# A nanobody against bacterial guanylate kinase

The target is a bacterial guanylate kinase, the enzyme that converts GMP to GDP. All structures here are computed, and every change in binding is a prediction, not a measurement.

Target sequence: MCMNPMAPNDPVAPDKSAGSGRLFVVSAPSGAGKSTLCQAARKQLPDLVYSVSSTTRPPRPGEQDGRDYFFVSREDFQKGIDKGLWVEWAQVHDNYYGTSARFIDGHLDAGRDVLMDIDVQGARQILERYPQTITIFIMVPSMAALRQRLTARGQDDMDVIEKRLRNAEAEIAQKERYRYVVVNDDLPAAIDRFVRILNGEAD

Starting nanobody: QVQLQESGGGLVQPGGSLRLSCAASGSISRFMSIGWYRQPPGKQREWVATIDKGGDLYYADSVKGRFAISRDNAKNTVYLQMNDLKPEDTAVYYCNAVSLFENSWGQGTQVTVSS

A model of the two together, with the target as the first chain:
């Protein structure tokens, strides 16, 4: 019977020096087609982890804890703030939203790639903590094209559309801070470029 | 802090199977993820498999198609079914559970695959 080798001063936690997962952030102005590109990427890349946010908002009917959100108490969210356990967080109306550092680190340390769908402000918080994050901005071919897409949906009046266009201009002004820009003009081509970036096949 | 206890390790011939268990001292449904790591002799600890709270399963390339992770929330236990075992699967296997406030590890169970 071979005796188990004695482990030298074995730490309980894993050694993080071997982690190789990549963190991706995607941002886009409203109406640029970000959700369509993300859905296509998730189908083509089943091992890609899509980030699950935490929220203090109660679950709506049909939402699943751990799939749609991690639902946490306001007290626990605040403790996470105090202990620096959120890689990014924000208050939206009466509720908090954030992304757990342990969620992100756990996947990256295991060598799994993670995609975060967040706005420009969230991307800034991520880059402070994860400077090697691969950042992707989804563009429209023009502001005229964006206006046409927002107007064609027929869901908003013109005052709302003009506000969305102003917000989009502010977000687009930040695109030069992103490592990659994907212009969504021809949808199949945009999906192909987005997936190639996520696979490490761009540049 | 939850206590995690691995069991089911042992000596097995190449091509054999083992089923590892990780029994938790409390509810496992509260963890964002729970999974298995292993440390081969003289090597760094490496990730093997994970089950997320939402039910998604992830495997290291080296074990895909041979290993299966599962859980039983009623018994507060996570399993690793290991089939078609190879000498390179020889390692101490560790259970790990992660929540917002906890990153808990078990003590490990030895798996030895030897002819």
């Amino acid at each position: 019977m071979c005796m188990n080798p004695m482990a030298p001063n074995d730490p309980v936690a894993p050694d993080k020096s071997a982690g190789s997962g990549r963190l991706f952030v995607v941002s886009a102005p409203s109406g640029a087609g970000k959700s369509t590109l993300c859905q296509a990427a998730r189908k083509q890349l089943p091992d890609l982890v899509y980030s699950v946010s935490s929220t203090t908002r109660p679950p709506r009917p049909g939402e699943q804890d751990g799939r749609d959100y991690f639902f946490v108490s306001r007290e626990d969210f605040q403790k996470g703030i105090d202990k620096g356990l959120w890689v990014e967080w924000a208050q939206v109306h009466d509720n908090y939203y954030g992304t757990s550092a342990r969620f992100i680190d756990g996947h990256l340390d295991a060598g799994r790639d993670v995609l975060m769908d967040i706005d420009v402000q969230g991307a800034r918080q991520i880059l402070e903590r994860y400077p090697q994050t691969i950042t992707i901005f989804i563009m429209v071919p023009s502001m005229a094209a964006l206006r046409q897409r927002l107007t064609a949906r027929g869901q908003d009046d013109m005052d709302v559309i003009e506000k969305r266009l102003r917000n989009a201009e502010a977000e687009i002004a930040q695109k030069e801070r992103y490592r990659y820009v994907v212009v969504n003009d021809d949808l199949p081509a945009a999906i192909d470029r987005f997936v190639r970036i996520l696979n490490g096949e761009a540049d | 802090q939850v206590q995690l206890q691995e069991s089911g390790g042992g000596l097995v011939q190449p091509g054999g199977s083992l089923r590892l268990s990780c029994a938790a001292s409390g509810s496992i449904s509260r963890f964002m993820s729970i999974g298995w790591y292993r440390q081969p002799p003289g090597k760094q600890r490496e990730w093997v498999a994970t089950i997320d709270k939402g039910g998604d399963l992830y495997y290291a390339d080296s074990v895909k198609g041979r290993f299966a992770i599962s859980r039983d929330n009623a018994k507060n236990t996570v399993y690793l079914q290991m089939n078609d075992l190879k000498p390179e699967d020889t390692a101490v296997y560790y259970c790990n559970a992660v929540s917002l406030f906890e990153n808990s590890w078990g003590q490990g169970t030895q798996v030895t695959v030897s002819s």

Residues are numbered sequentially along each chain, without an antibody numbering scheme.

## How does the starting design sit?

In CDR1, M32 rests against target F70, S100, R102 and F103. CDR2 lies along a target loop, with salt bridges from K53 to target D65 and from D56 to target R67. In CDR3, L100 meets target L85 and W86, while F101 meets target D76, K79 and L85. The framework also takes part: W47 touches target A110 and R112, and K64 pairs with target D47.

Each design below is built on and compared with the current lead, initially this starting nanobody.

## T50A+G54S

In CDR2, T50 grazes target R112, and the backbone of G54 hydrogen-bonds to target R67. With both substitutions, would you expect a stronger or weaker binder?

Much weaker, by prediction. The model finds no reliable placement for the nanobody, and this pair alone cannot show which substitution is responsible.

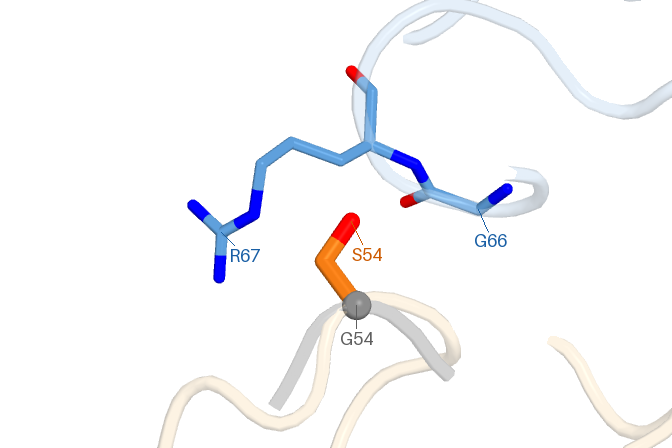
G54S overlaid on the earlier pose near target G66 and R67, with the old side chain in gray, the new one in orange and target residues in blue. These views use one predicted model apiece and draw its polar contacts as dashes; some don't hold up in repeat predictions, and the text doesn't count them.

## G54S

Here only G54, the backbone partner of target R67, changes. Gain, loss or wash?

A large predicted loss, again without a dependable pose, so serine alone is enough to do the damage. Glycine can adopt backbone angles that other residues resist, and this turn may need them.

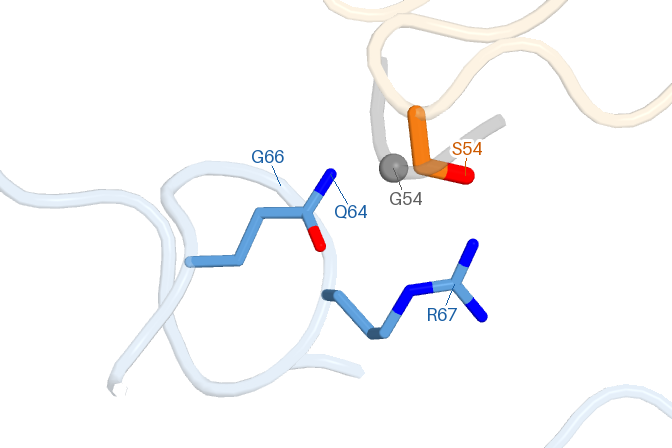
G54S with target Q64, G66 and R67.

## V98I

V98, in CDR3, lies against R102 on a target helix. Is one extra carbon bad news for binding?

No, predicted binding rises sharply, and V98I becomes the current lead. I98 still touches R102, and the new contacts appear in CDR2: T50 hydrogen-bonds to target R112, D52 hydrogen-bonds to target H107, and Y58 also meets H107. Isoleucine may fit the nonpolar stem of the arginine better and help seat the whole nanobody.

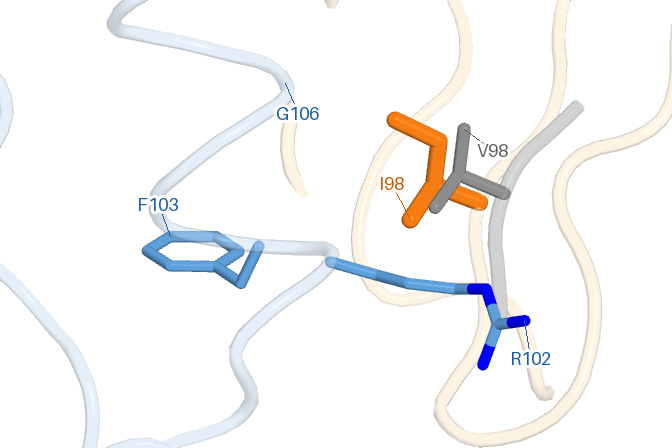
V98I with target R102, F103 and G106.

## G54D+L100E

In the current lead, the G54 backbone bonds to target G66 and R67. L100 sits against target L85 and W86, with a backbone hydrogen bond to target R102. Do two acidic substitutions make a stronger or weaker binder?

Far weaker in the model, with no credible pose. Glutamate is probably a poor match for a leucine and tryptophan patch, but losing the glycine could account for the result too.

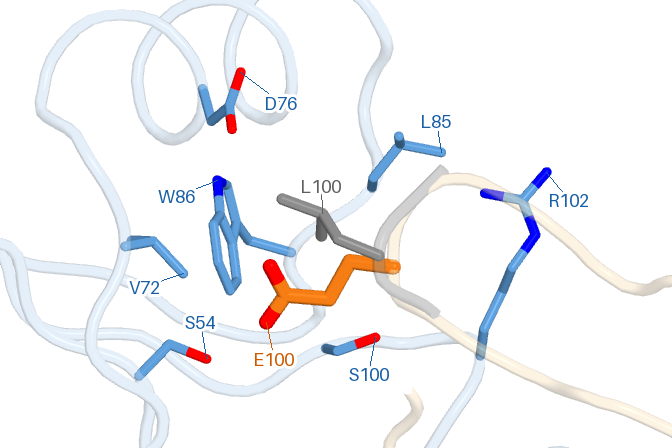
L100E overlaid on the earlier pose near target L85, W86 and R102.

## M32F+F101N

M32 in CDR1 contacts target F70, S100 and F103, and F101 in CDR3 contacts target D76, K79 and L85. A quick check on the pair: gain, loss or wash?

A heavy computed loss, and the placement becomes uncertain. A rigid ring may not fit where flexible methionine does, while asparagine gives up much of the nonpolar surface at 101. Either could be the cause.

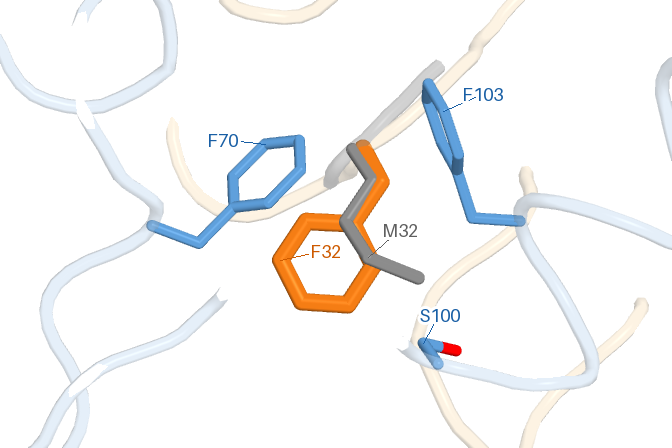
M32F overlaid on the earlier pose near target F70, S100 and F103.

## D52E+F101Y

D52 in CDR2 hydrogen-bonds to target H107, and F101 leans on target D76, K79 and L85. Do these conservative substitutions spell trouble?

Yes, predicted binding suffers badly. E52 keeps the H107 bond and adds contact with target F103. Y101 hydrogen-bonds to target D76 and, through its backbone, to target R102, but leaves K79. The contacts do not readily explain the drop; extra hydrogen bonds need not repay the cost of taking polar groups out of water.

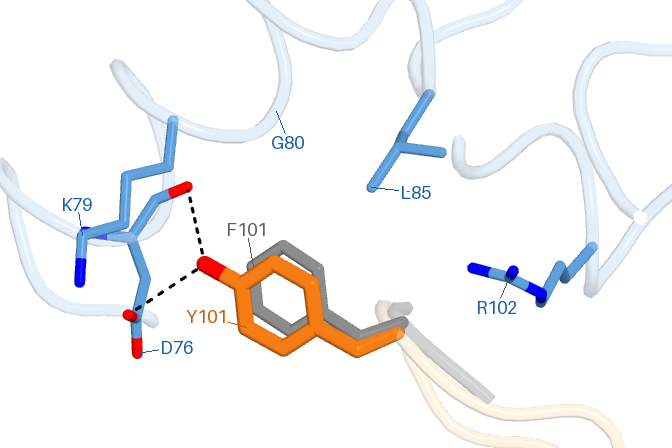
F101Y with target D76, K79, L85 and R102.

## I98W+N103Y

Both positions are in CDR3: I98 rests on target R102, and N103 only brushes it. With aromatic rings at both, is the binder stronger or weaker?

It is predicted to be much weaker. W98 reaches target R102, F103 and G106, and Y103 lies against R102. However, M32 loses target S100 and F103, and D52 loses its bond to target H107. The combined bulk may push neighboring loops out of place.

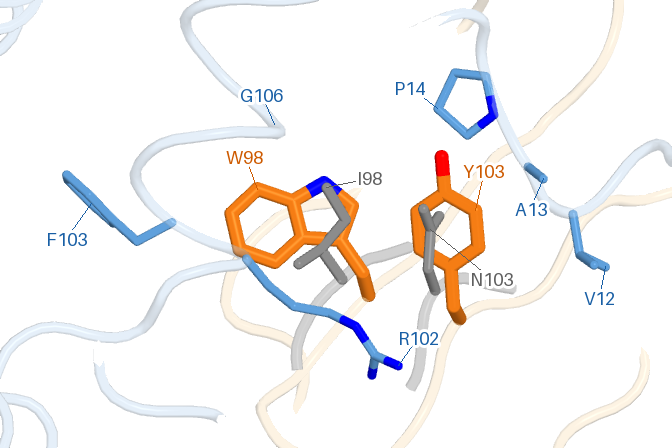
I98W+N103Y with target P14, R102, F103 and G106.

## G54Y+Y58L

In CDR2, G54 makes backbone bonds to target G66 and R67, while Y58 spans target D47, V49, H107 and R112. Does the pair bring a gain, a loss or a wash?

A large modelled loss, with no trustworthy pose. Tyrosine may crowd the turn at 54, and leucine probably covers less surface than the ring at 58, though their effects are not separated.

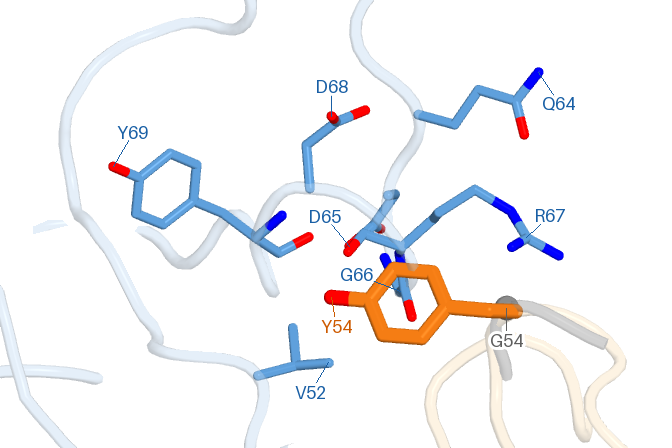
G54Y overlaid on the earlier pose near target D65, G66 and R67.

## G54S on the V98I background

With I98 present, G54 bonds to both G66 and R67 of the target. Is serine bad news in this setting?

Yes, predicted binding falls steeply. This time there is a pose to inspect: S54 touches R67, but both backbone bonds are gone. So are the bonds from T50 to target R112 and from D52 to target H107. Even a small side chain here seems to unsettle the rest of CDR2.

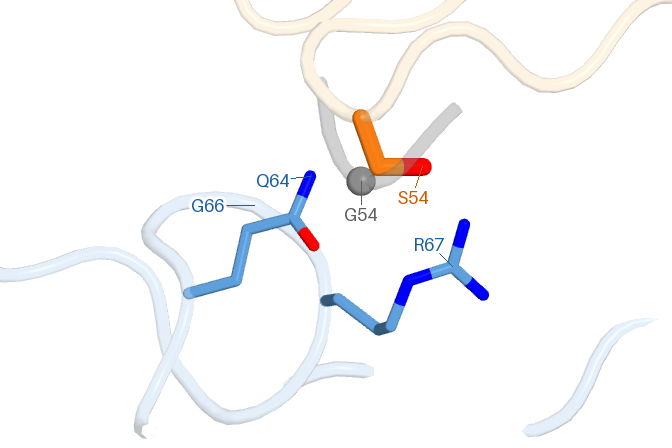
G54S with target Q64, G66 and R67.

## G54Q+S99Q

G54 holds the target's G66–R67 loop, while S99 in CDR3 has only glancing contact with target R102. Would two glutamines strengthen or weaken binding?

They weaken it greatly in the prediction, and the pose is unresolved. Losing glycine is a plausible sufficient cause, so little can be concluded about position 99.

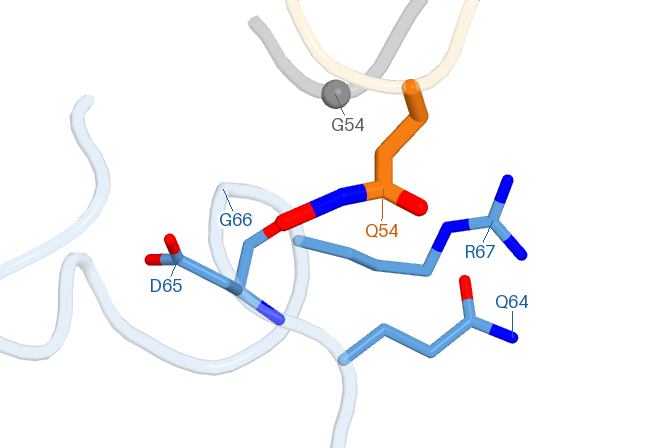
G54Q with target D65, G66 and R67.

## G55N

The neighboring CDR2 glycine, G55, just skims target R67. Gain, loss or wash?

A wash by prediction, so the current lead stays. N55 makes no lasting target contact, although framework R45 picks up target P14. Position 55 probably has room for asparagine without offering it anything to grip.

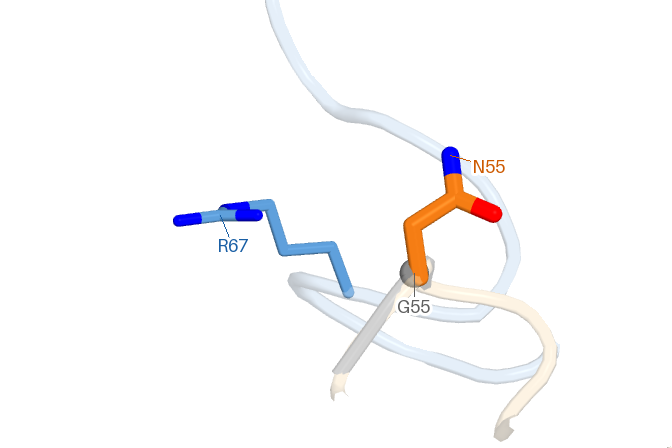
G55N with target R67.

## T50D+E102D

T50 in CDR2 touches and hydrogen-bonds to target R112. The binder's E102, in CDR3, makes slight contact with the target's R102. Do two aspartates hurt?

Yes, computed binding drops a long way. D50 forms a salt bridge with R112, and D102 remains marginal. Meanwhile D52 loses target H107, and Y58 loses target V49 and H107. The new charge pair may come at the expense of the surrounding fit, though E102D could contribute.

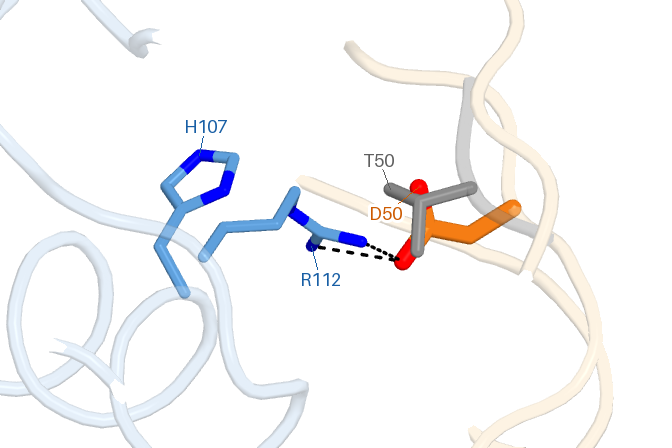
T50D with target H107 and R112.

## Y58M+F101S

Y58 covers target D47, V49, H107 and R112, and F101 covers target D76, K79 and L85. Without these two rings, would you call the binder stronger or weaker?

Far weaker, the model predicts, and it cannot settle on a placement. Removing broad contact surfaces from both CDR2 and CDR3 probably leaves too little support.

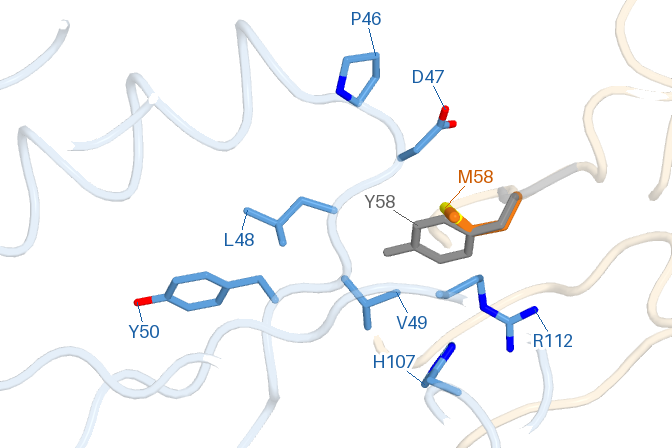
Y58M overlaid on the earlier pose near target D47, V49, H107 and R112.

## G54R+E102Q

G54 bonds through its backbone to target G66 and R67, and binder E102 sits at the fringe of target R102. Is this shift toward positive charge a gain, a loss or a wash?

A large predicted loss, with no convincing pose. Arginine may be repelled by target R67, but neutral and acidic replacements also appear in much weaker designs, so the missing glycine is the simpler explanation.

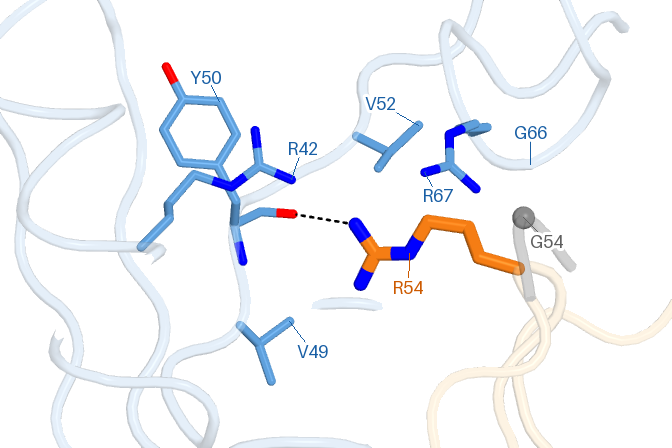
G54R with target V52, G66 and R67.

## S33Y+N103D

S33 in CDR1 has no consistent target contact, and N103 in CDR3 only brushes target R102. Is this pair bad news for binding?

No, predicted binding improves, and this design becomes the current lead. Y33 lies against target F103, G106 and H107 and hydrogen-bonds to the backbone of target R102, F103 and H107. D103 forms a salt bridge with target K16. The pose shifts, and D52 and Y58 let go of H107. Tyrosine seems to take over that face of the helix, but neither substitution is tested alone, so the credit belongs to the pair.

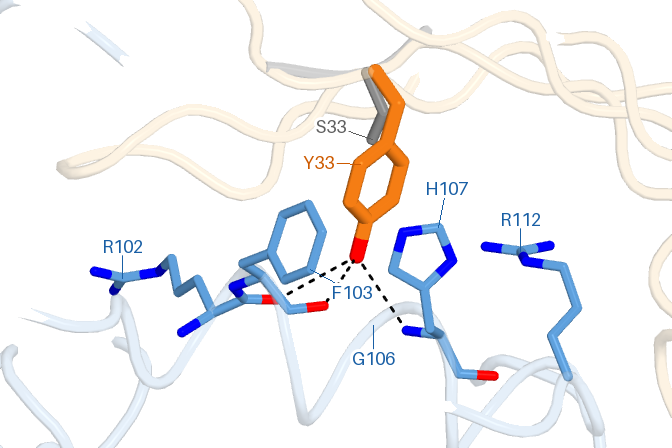
S33Y with target R102, F103, G106 and H107.

## K53I+N96D

K53 in CDR2 touches target D65, G66 and F70 and forms a salt bridge with D65. N96 in CDR3 has no regular target partner. Does the pair give a stronger or weaker binder?

Weaker, by prediction, so the current lead stands. I53 keeps G66 and F70 but loses D65, and D96 still finds no partner. The missing salt bridge is a likely cause, although an effect of D96 within the nanobody cannot be excluded.

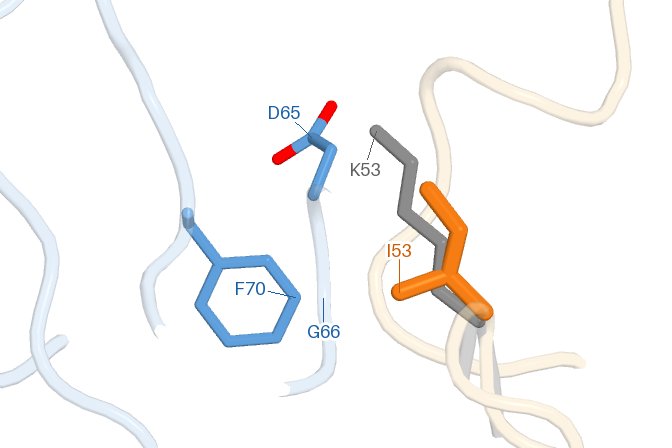
K53I with target D65, G66 and F70.

## Which design comes out ahead?

The best design carries S33Y+V98I+N103D. It is predicted to bind far better than the starting nanobody, and its interface is modelled with confidence.

Final nanobody: QVQLQESGGGLVQPGGSLRLSCAASGSISRFMYIGWYRQPPGKQREWVATIDKGGDLYYADSVKGRFAISRDNAKNTVYLQMNDLKPEDTAVYYCNAISLFEDSWGQGTQVTVSS

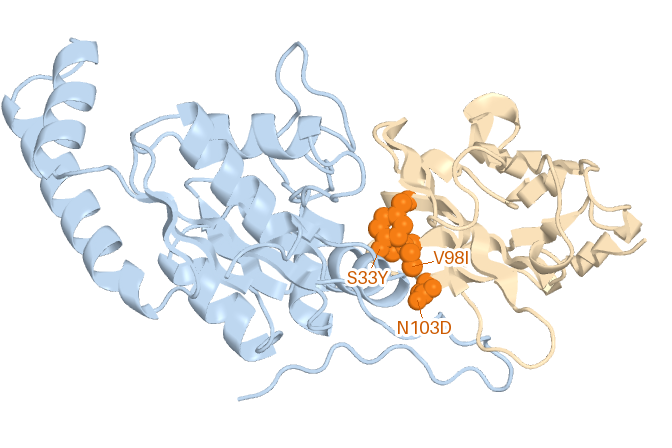
The final complex, with the target in pale blue, the nanobody in pale orange and the side chains that differ from the start as orange spheres.

## What does this target want from a binder?

Along the target helix bearing R102, F103 and H107, the predictions favor a close, largely nonpolar fit: isoleucine at binder position 98, flexible methionine at 32, and tyrosine at 33. That tyrosine is favored together with an aspartate at 103, which pairs with target K16.

At the target's D65–R67 loop, they favor glycine at binder position 54, flanked by complementary charges: K53 for target D65 and D56 for target R67. Position 55 tolerates asparagine without benefit.

They also favor keeping binder L100 and F101 against the patch around target L85, and binder T50 and Y58 near target R112, although substitutions at these positions are tested only in pairs.

The clearest thing to avoid is a side chain at 54. The predictions also argue against paired bulky rings at 98 and 103, and against judging a substitution by its new bonds alone: a design can gain a hydrogen bond or salt bridge and still be predicted to bind much less well.